# Mutating a nanobody against an N-acetylmuramoyl-L-alanine amidase

The target is an N-acetylmuramoyl-L-alanine amidase from Verrucomicrobiota.

Target sequence, possibly a single domain: MNPPTIIINEDHWIAGVQRDPIATSREMPVRRCVVNHFTGGATGTSSIGAMRQCGVSAHVVIDRDGTITQCVPFNRAAAHAGVSRWRDPKTGTLYTFGNTFAIGIEIANAGSDPGALTWARKQPGFASIRARHANGGAVLEWECFPAAQIEAVTALNEALVQRYNLDDVTGHDCIAAERKDDPGPAFPMQAIREACGFSGLPEVHRA

Starting nanobody, numbered sequentially along the chain: EVQLVESGGGVVQPGGSLRLSCVASRIIVSLTSMAWYRQTPGNQRDWLATILDRSDKAYADSVKGRFTVSRDNAKNTVYLQMNSLRPEDTALYYCRDLLFQYWGQGTLVTVSS

Co-folded model of the target and the binder:
Amino acid sequence: MNPPTIIINEDHWIAGVQRDPIATSREMPVRRCVVNHFTGGATGTSSIGAMRQCGVSAHVVIDRDGTITQCVPFNRAAAHAGVSRWRDPKTGTLYTFGNTFAIGIEIANAGSDPGALTWARKQPGFASIRARHANGGAVLEWECFPAAQIEAVTALNEALVQRYNLDDVTGHDCIAAERKDDPGPAFPMQAIREACGFSGLPEVHRA
Amino acid sequence: EVQLVESGGGVVQPGGSLRLSCVASRIIVSLTSMAWYRQTPGNQRDWLATILDRSDKAYADSVKGRFTVSRDNAKNTVYLQMNSLRPEDTALYYCRDLLFQYWGQGTLVTVSS
């Protein structure tokens, strides 16, 4: 099967994907990196509703079947990263508050909550691993990301890096390691970074 | 900023009941997955119950049949109804949202034998 080419228009929307706009108050004239997240919930659609009502957002939500929904154009800030720290690997400059410079991708996935996993186990293609998060803690069960979802996430990360000449692809658990565990140890961060032309794993910051 | 405020803890005799409340701000509890955990001194937080954003519920084996998670959308509140309480249920009880991963401050439940 041929995954669609991801084309990002001059208005900073992905051509031909679902749109479900969430209101934003700030421009983001410079994009520096991608931050990947998991939702901790059931579906991508239910997470969009929650984000809108709670006054938070992500640029893109990707469901388990690989369906892409864009909520915020990439020239506007989305409220996804909060208090965070990120060092630009090209310049060494430390930035704080990731909402001002990072594109946020929310990926539908239960994470490690046993209750959310009980629901996820009933879904087609469910798989999990047992792992300790790189940031520490106990060995937990983590929902894996289905192949169609990873294909979509990888393609989107590649397109964003190329379109905006981004300096990094990272995760919420790397820019806010003290309070966040997404996208977690089941997320193929190294493979996605390598597809984007980066090496290894992202730098981890306490925030 | 998201805030979760637990209440309803207290001292109760074995066999008694309590209802814990978690009032949320900046989160709509009918649209988010919410969980209850508890913690005793020197131990990690233990998962108890989750109510998903689609209202499916799950429970730890240790509390199944005794505890019930529910929500009141009009009050933006999640509840943990605890029945047939035992001394080992003594702990600090927390609610958590699963989307943003915030914790409340906790409410203390003491079951005295």

Every structure and outcome here is a computed prediction, and none comes from a measurement.

## 1. S33E

Predicted binding is far weaker with S33E. In the starting binder, S33 of CDR1 grazes target G40 and G41; with glutamate, the nanobody cannot be placed reliably on the target. A long, negatively charged side chain may be hard to accommodate against this loop. The starting design remains the running best.

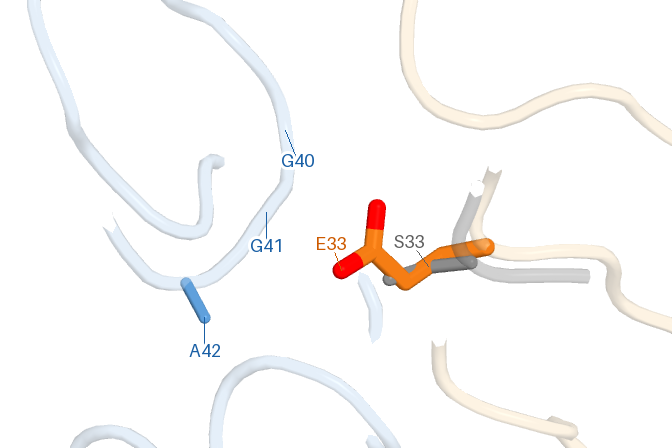
S33E beside target G40, G41 and A42, with the old side chain in gray, the new one in orange and target residues in blue. Throughout, dashed lines are the polar contacts of just the one model drawn; a bond that most other predictions lack is treated as absent in the text.

## 2. I27L

I27L is predicted to be neutral. Either isomer at this CDR1 position rests against target C54, so the contact seems indifferent to where the side chain branches. The binder keeps I27.

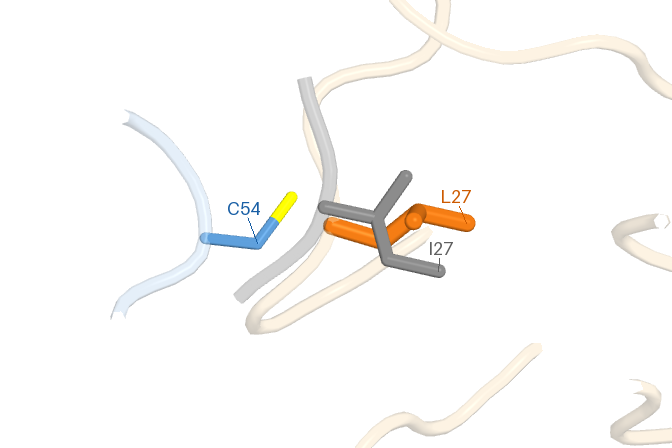
I27L with target C54.

## 3. I28V

The modelled interface improves with I28V. In CDR1, isoleucine contacts target Q53, while valine contacts both Q53 and C54. Elsewhere, binder framework residue Q44 gains a contact with target A138. Removing a methylene group may let the loop settle closer to the target helix. This design becomes the running best.

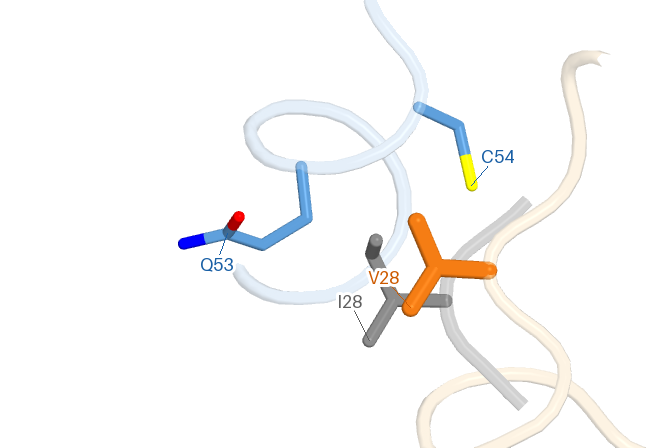
I28V with target Q53 and C54.

## 4. D56R

D56R is predicted to diminish binding. The CDR2 aspartate only brushes target W119, whereas arginine lies against it. Arginine often pairs well with aromatic rings, so the contacts do not explain the loss. The mutation is dropped.

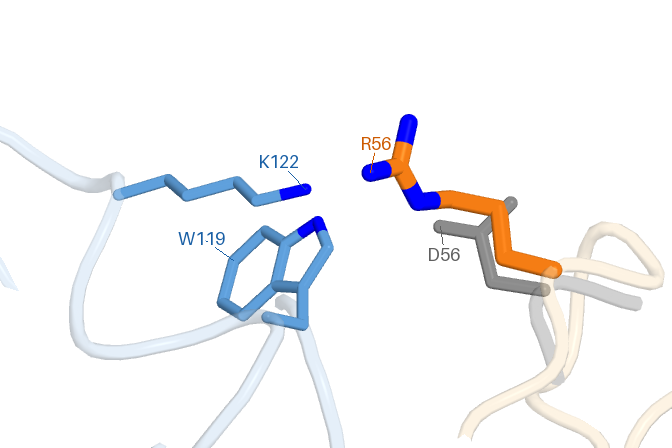
D56R near target W119 and K122.

## 5. V28F

Predicted affinity is lower with V28F. Phenylalanine still meets target Q53 but gives up the contact with C54. Valine has now outperformed both larger residues, suggesting that a compact side chain fits best against this helix. V28 stays.

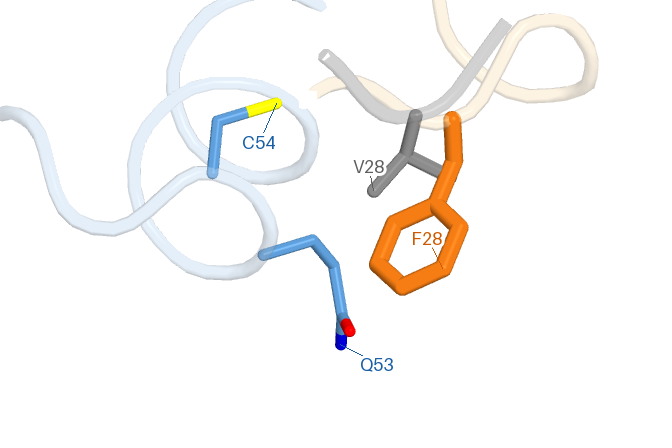
V28F with target Q53 and C54.

## 6. L99V

L99V is predicted to be strongly deleterious. In the running best, L99 of CDR3 leans on target T39, but the valine design yields no trustworthy model of the complex. Valine is shorter and branches next to the backbone, so it may fail to fill the space that leucine reaches. L99 is retained.

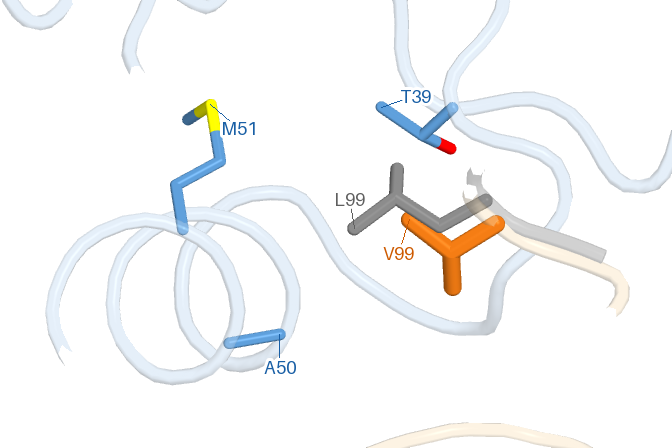
L99V with target T39, A50 and M51.

## 7. R54Y

With R54Y, predicted binding is weaker. The CDR2 arginine makes only glancing contact with target A42. Tyrosine sits against target A42, T43 and W119 and hydrogen-bonds to T43. These added contacts leave the outcome unexplained, and they show that touching more of the target need not help. The running best is unchanged.

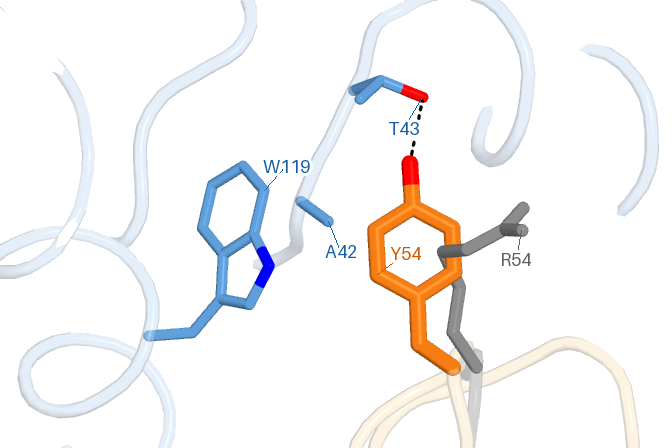
R54Y with target A42, T43 and W119.

## 8. S33N

S33N leaves predicted affinity about the same. Like serine, asparagine skims target G40 and G41, and it also brushes A42 and A116, while binder L52 loses its packing against target A116. A somewhat larger, uncharged residue is therefore tolerated, hinting that glutamate's problem is charge or length. S33 is kept.

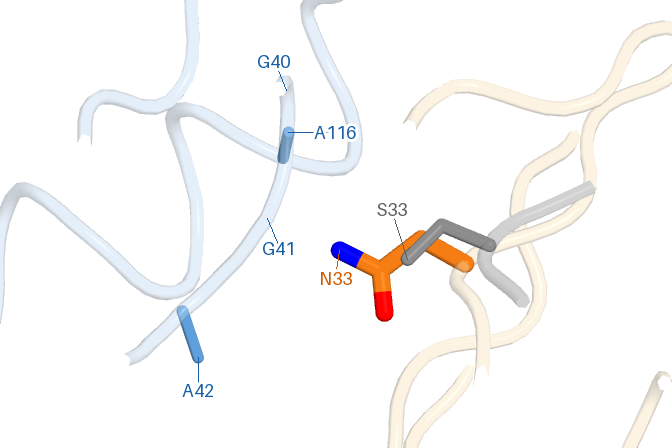
S33N with target G40, G41, A42 and A116.

## 9. R26K

Predicted binding is essentially unchanged by R26K. Both residues carry a positive charge and have only marginal contact with target C54, as fits a CDR1 position at the rim of the interface. The mutation is not carried forward.

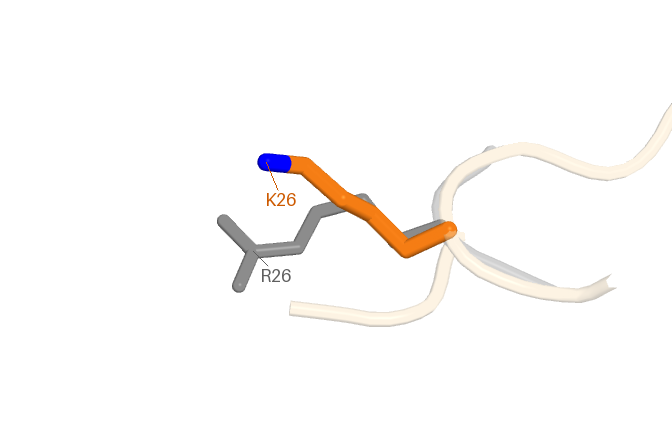
R26K, with no target residue near enough to be drawn.

## 10. F100L

F100L is predicted to boost binding greatly. The CDR3 phenylalanine contacts target C54 and V56, and its backbone hydrogen-bonds to target K180. Leucine gives up C54 but preserves the rest.

Meanwhile, neighbouring binder residue L99 shifts from target T39 to A50 and M51. Removing the bulky ring plausibly lets the adjacent leucines fit together against this hydrophobic patch, so part of the benefit may come through the neighbour. The running best now carries I28V/F100L.

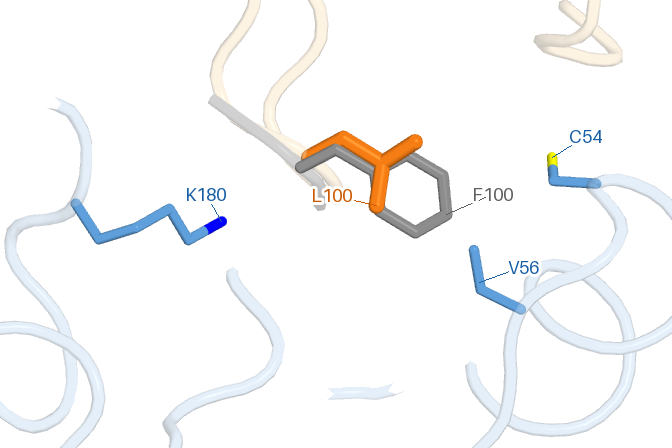
F100L with target C54, V56 and K180.

## 11. A58Y

Predicted affinity is higher with A58Y. Alanine at this CDR2 position touches target G115 and T118; tyrosine keeps these contacts and extends to W119. Binder R54 also settles against target A42. Because G115 has no side chain, this face of the helix probably has room for a broad ring that covers surface alanine cannot reach. A58Y joins the running best.

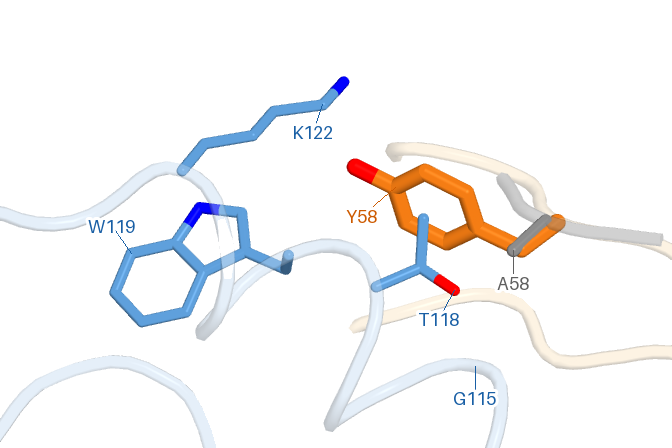
A58Y with target G115, T118, W119 and K122.

## 12. L31V

L31V is predicted to be beneficial. Both side chains contact target A50 and Q53, so the contacts alone do not account for the gain. As at binder position 28, a smaller hydrophobic residue may seat CDR1 more comfortably on the helix. This design becomes the running best.

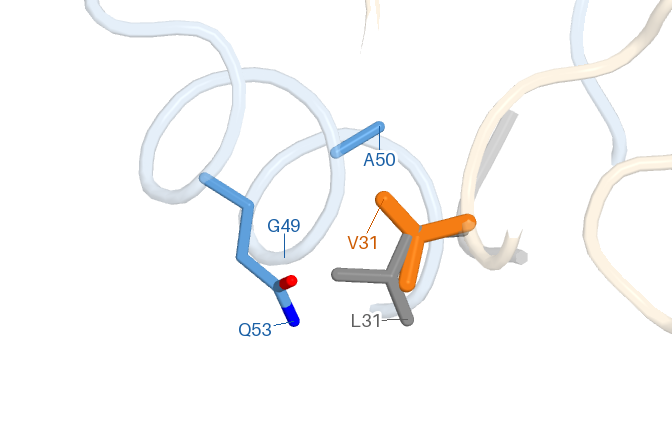
L31V with target G49, A50 and Q53.

## 13. L99Y

The modelled interface deteriorates with L99Y. Leucine now nestles against target A50, M51 and C54. Tyrosine keeps M51 but trades the others for target T39, V56 and E106, hydrogen-bonding to E106. Binder D53 also loses a hydrogen bond to the backbone of target A42.

The new polar contact apparently does not repay the disturbed packing. Together with L99V, this suggests a site matched to leucine's size and shape, and L99 stays.

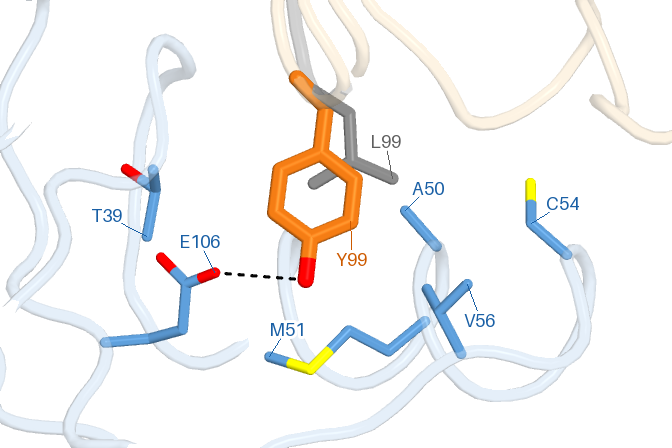
L99Y with target T39, A50, M51, C54, V56 and E106.

## 14. R54H

R54H is predicted to be neutral. Arginine rests on target A42, whereas histidine lies against target W119 and hydrogen-bonds to it. The exchanged contacts may be of similar worth. The running best keeps R54.

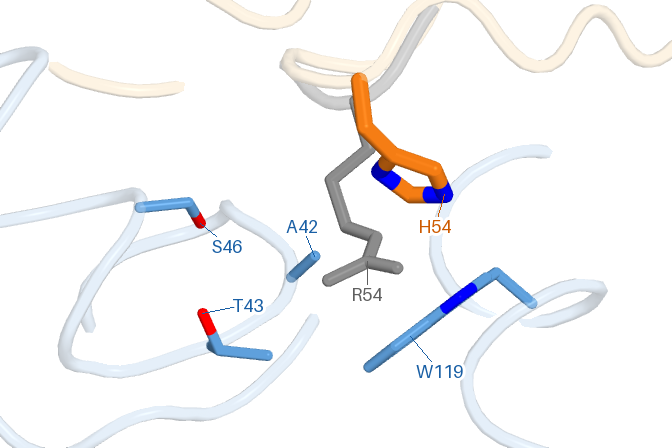
R54H with target A42, T43, S46 and W119.

## 15. T50H

Predicted affinity is much lower with T50H. The CDR2 threonine hydrogen-bonds to target D113 and sits against G115; with histidine, no dependable binding arrangement emerges. The ring is probably too large for this close approach and may be unable to reproduce the hydroxyl's hydrogen bond. T50 is retained.

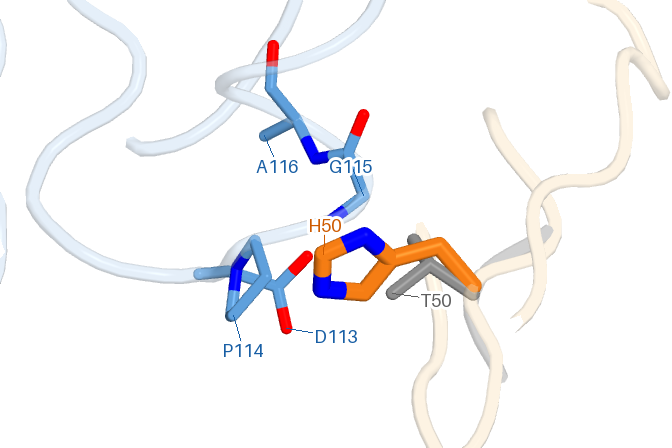
T50H laid onto the earlier design's pose, with target D113, P114, G115 and A116.

## 16. S33D

S33D is predicted to diminish binding sharply. Aspartate grazes target G40 and G41 as serine does, along with A42. The larger changes are in the binder's CDR2, where L52 loses its packing against target A116 and D53 loses its hydrogen bonds to target S46 and the A42 backbone.

Similarly sized asparagine is tolerated at position 33 while both acidic residues fare badly, which points to negative charge. Repulsion from binder D53 or target D113 is one possible cause. S33 stays.

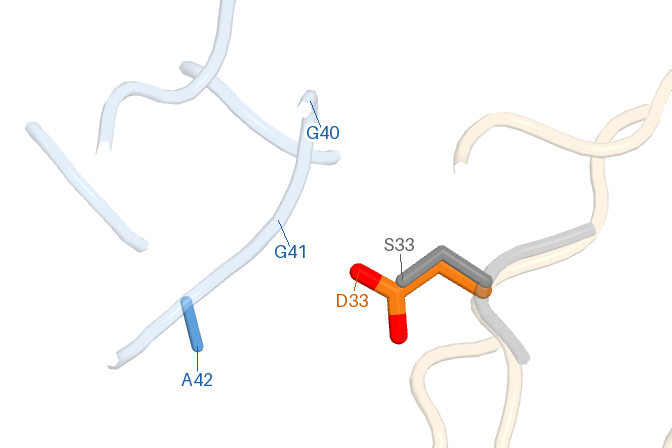
S33D with target G40, G41 and A42.

## 17. D53L

The modelled interface deteriorates severely with D53L. Aspartate hydrogen-bonds to target S46 and the backbone of A42. Leucine merely rests against S46, and binder L52 again loses its packing against target A116. A nonpolar side chain cannot satisfy these polar groups, which likely explains the loss. The mutation is discarded.

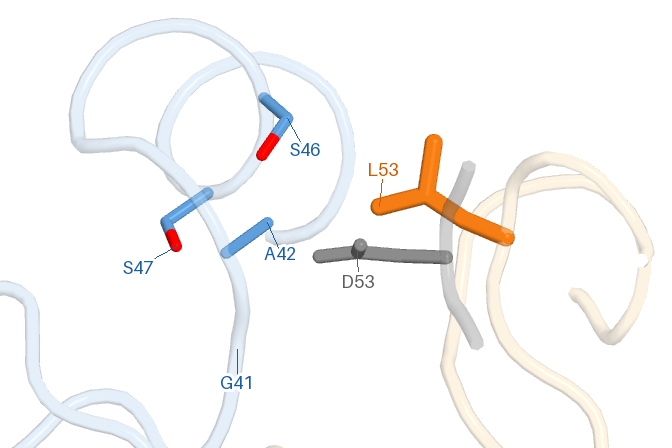
D53L with target G41, A42, S46 and S47.

## The final design

The best design overall is design 12, carrying I28V/L31V/A58Y/F100L. Its predicted binding is far stronger than that of the starting nanobody, and its interface is modelled with confidence.

Final sequence: EVQLVESGGGVVQPGGSLRLSCVASRIVVSVTSMAWYRQTPGNQRDWLATILDRSDKYYADSVKGRFTVSRDNAKNTVYLQMNSLRPEDTALYYCRDLLLQYWGQGTLVTVSS

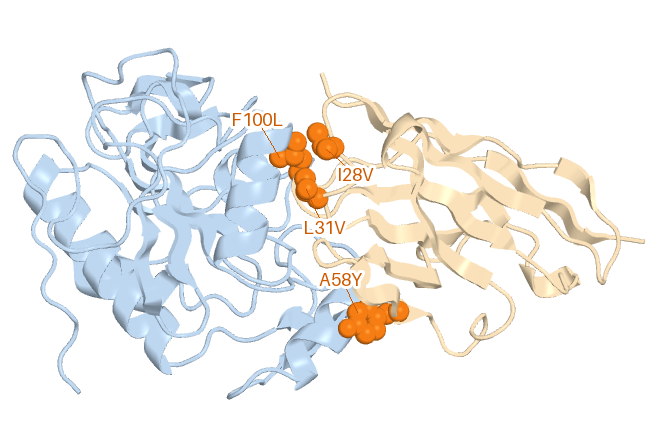
The whole final complex, with the target in pale blue, the binder in pale orange and the side chains that differ from the start as orange spheres.

## What this target wants from a binder

Along the target surface from A50 to V56, the predictions favor aliphatic side chains of the appropriate size: valine at binder positions 28 and 31, and leucine at 99 and 100. The target helix bearing G115, T118 and W119 accepts more bulk, with tyrosine preferred over alanine at binder position 58.

They also favor keeping the binder's polar anchors: a small hydroxyl residue at 50 for target D113, and a hydrogen-bond acceptor such as aspartate at 53 for target S46 and the A42 backbone. Position 33 is best left small and uncharged. In the model, binder Y37 and L98 also engage target D113, binder W47 covers target P114 and G115, and binder Q101 hydrogen-bonds to target D181 and D182, although no mutation tests their importance.

Binder positions 26 and 27 tolerate conservative swaps, and 54 tolerates histidine. The predictions argue against acidic residues at 33, histidine at 50, leucine at 53, tyrosine at 54, arginine at 56, valine at 99, and large aromatic rings at 28, 99 and 100.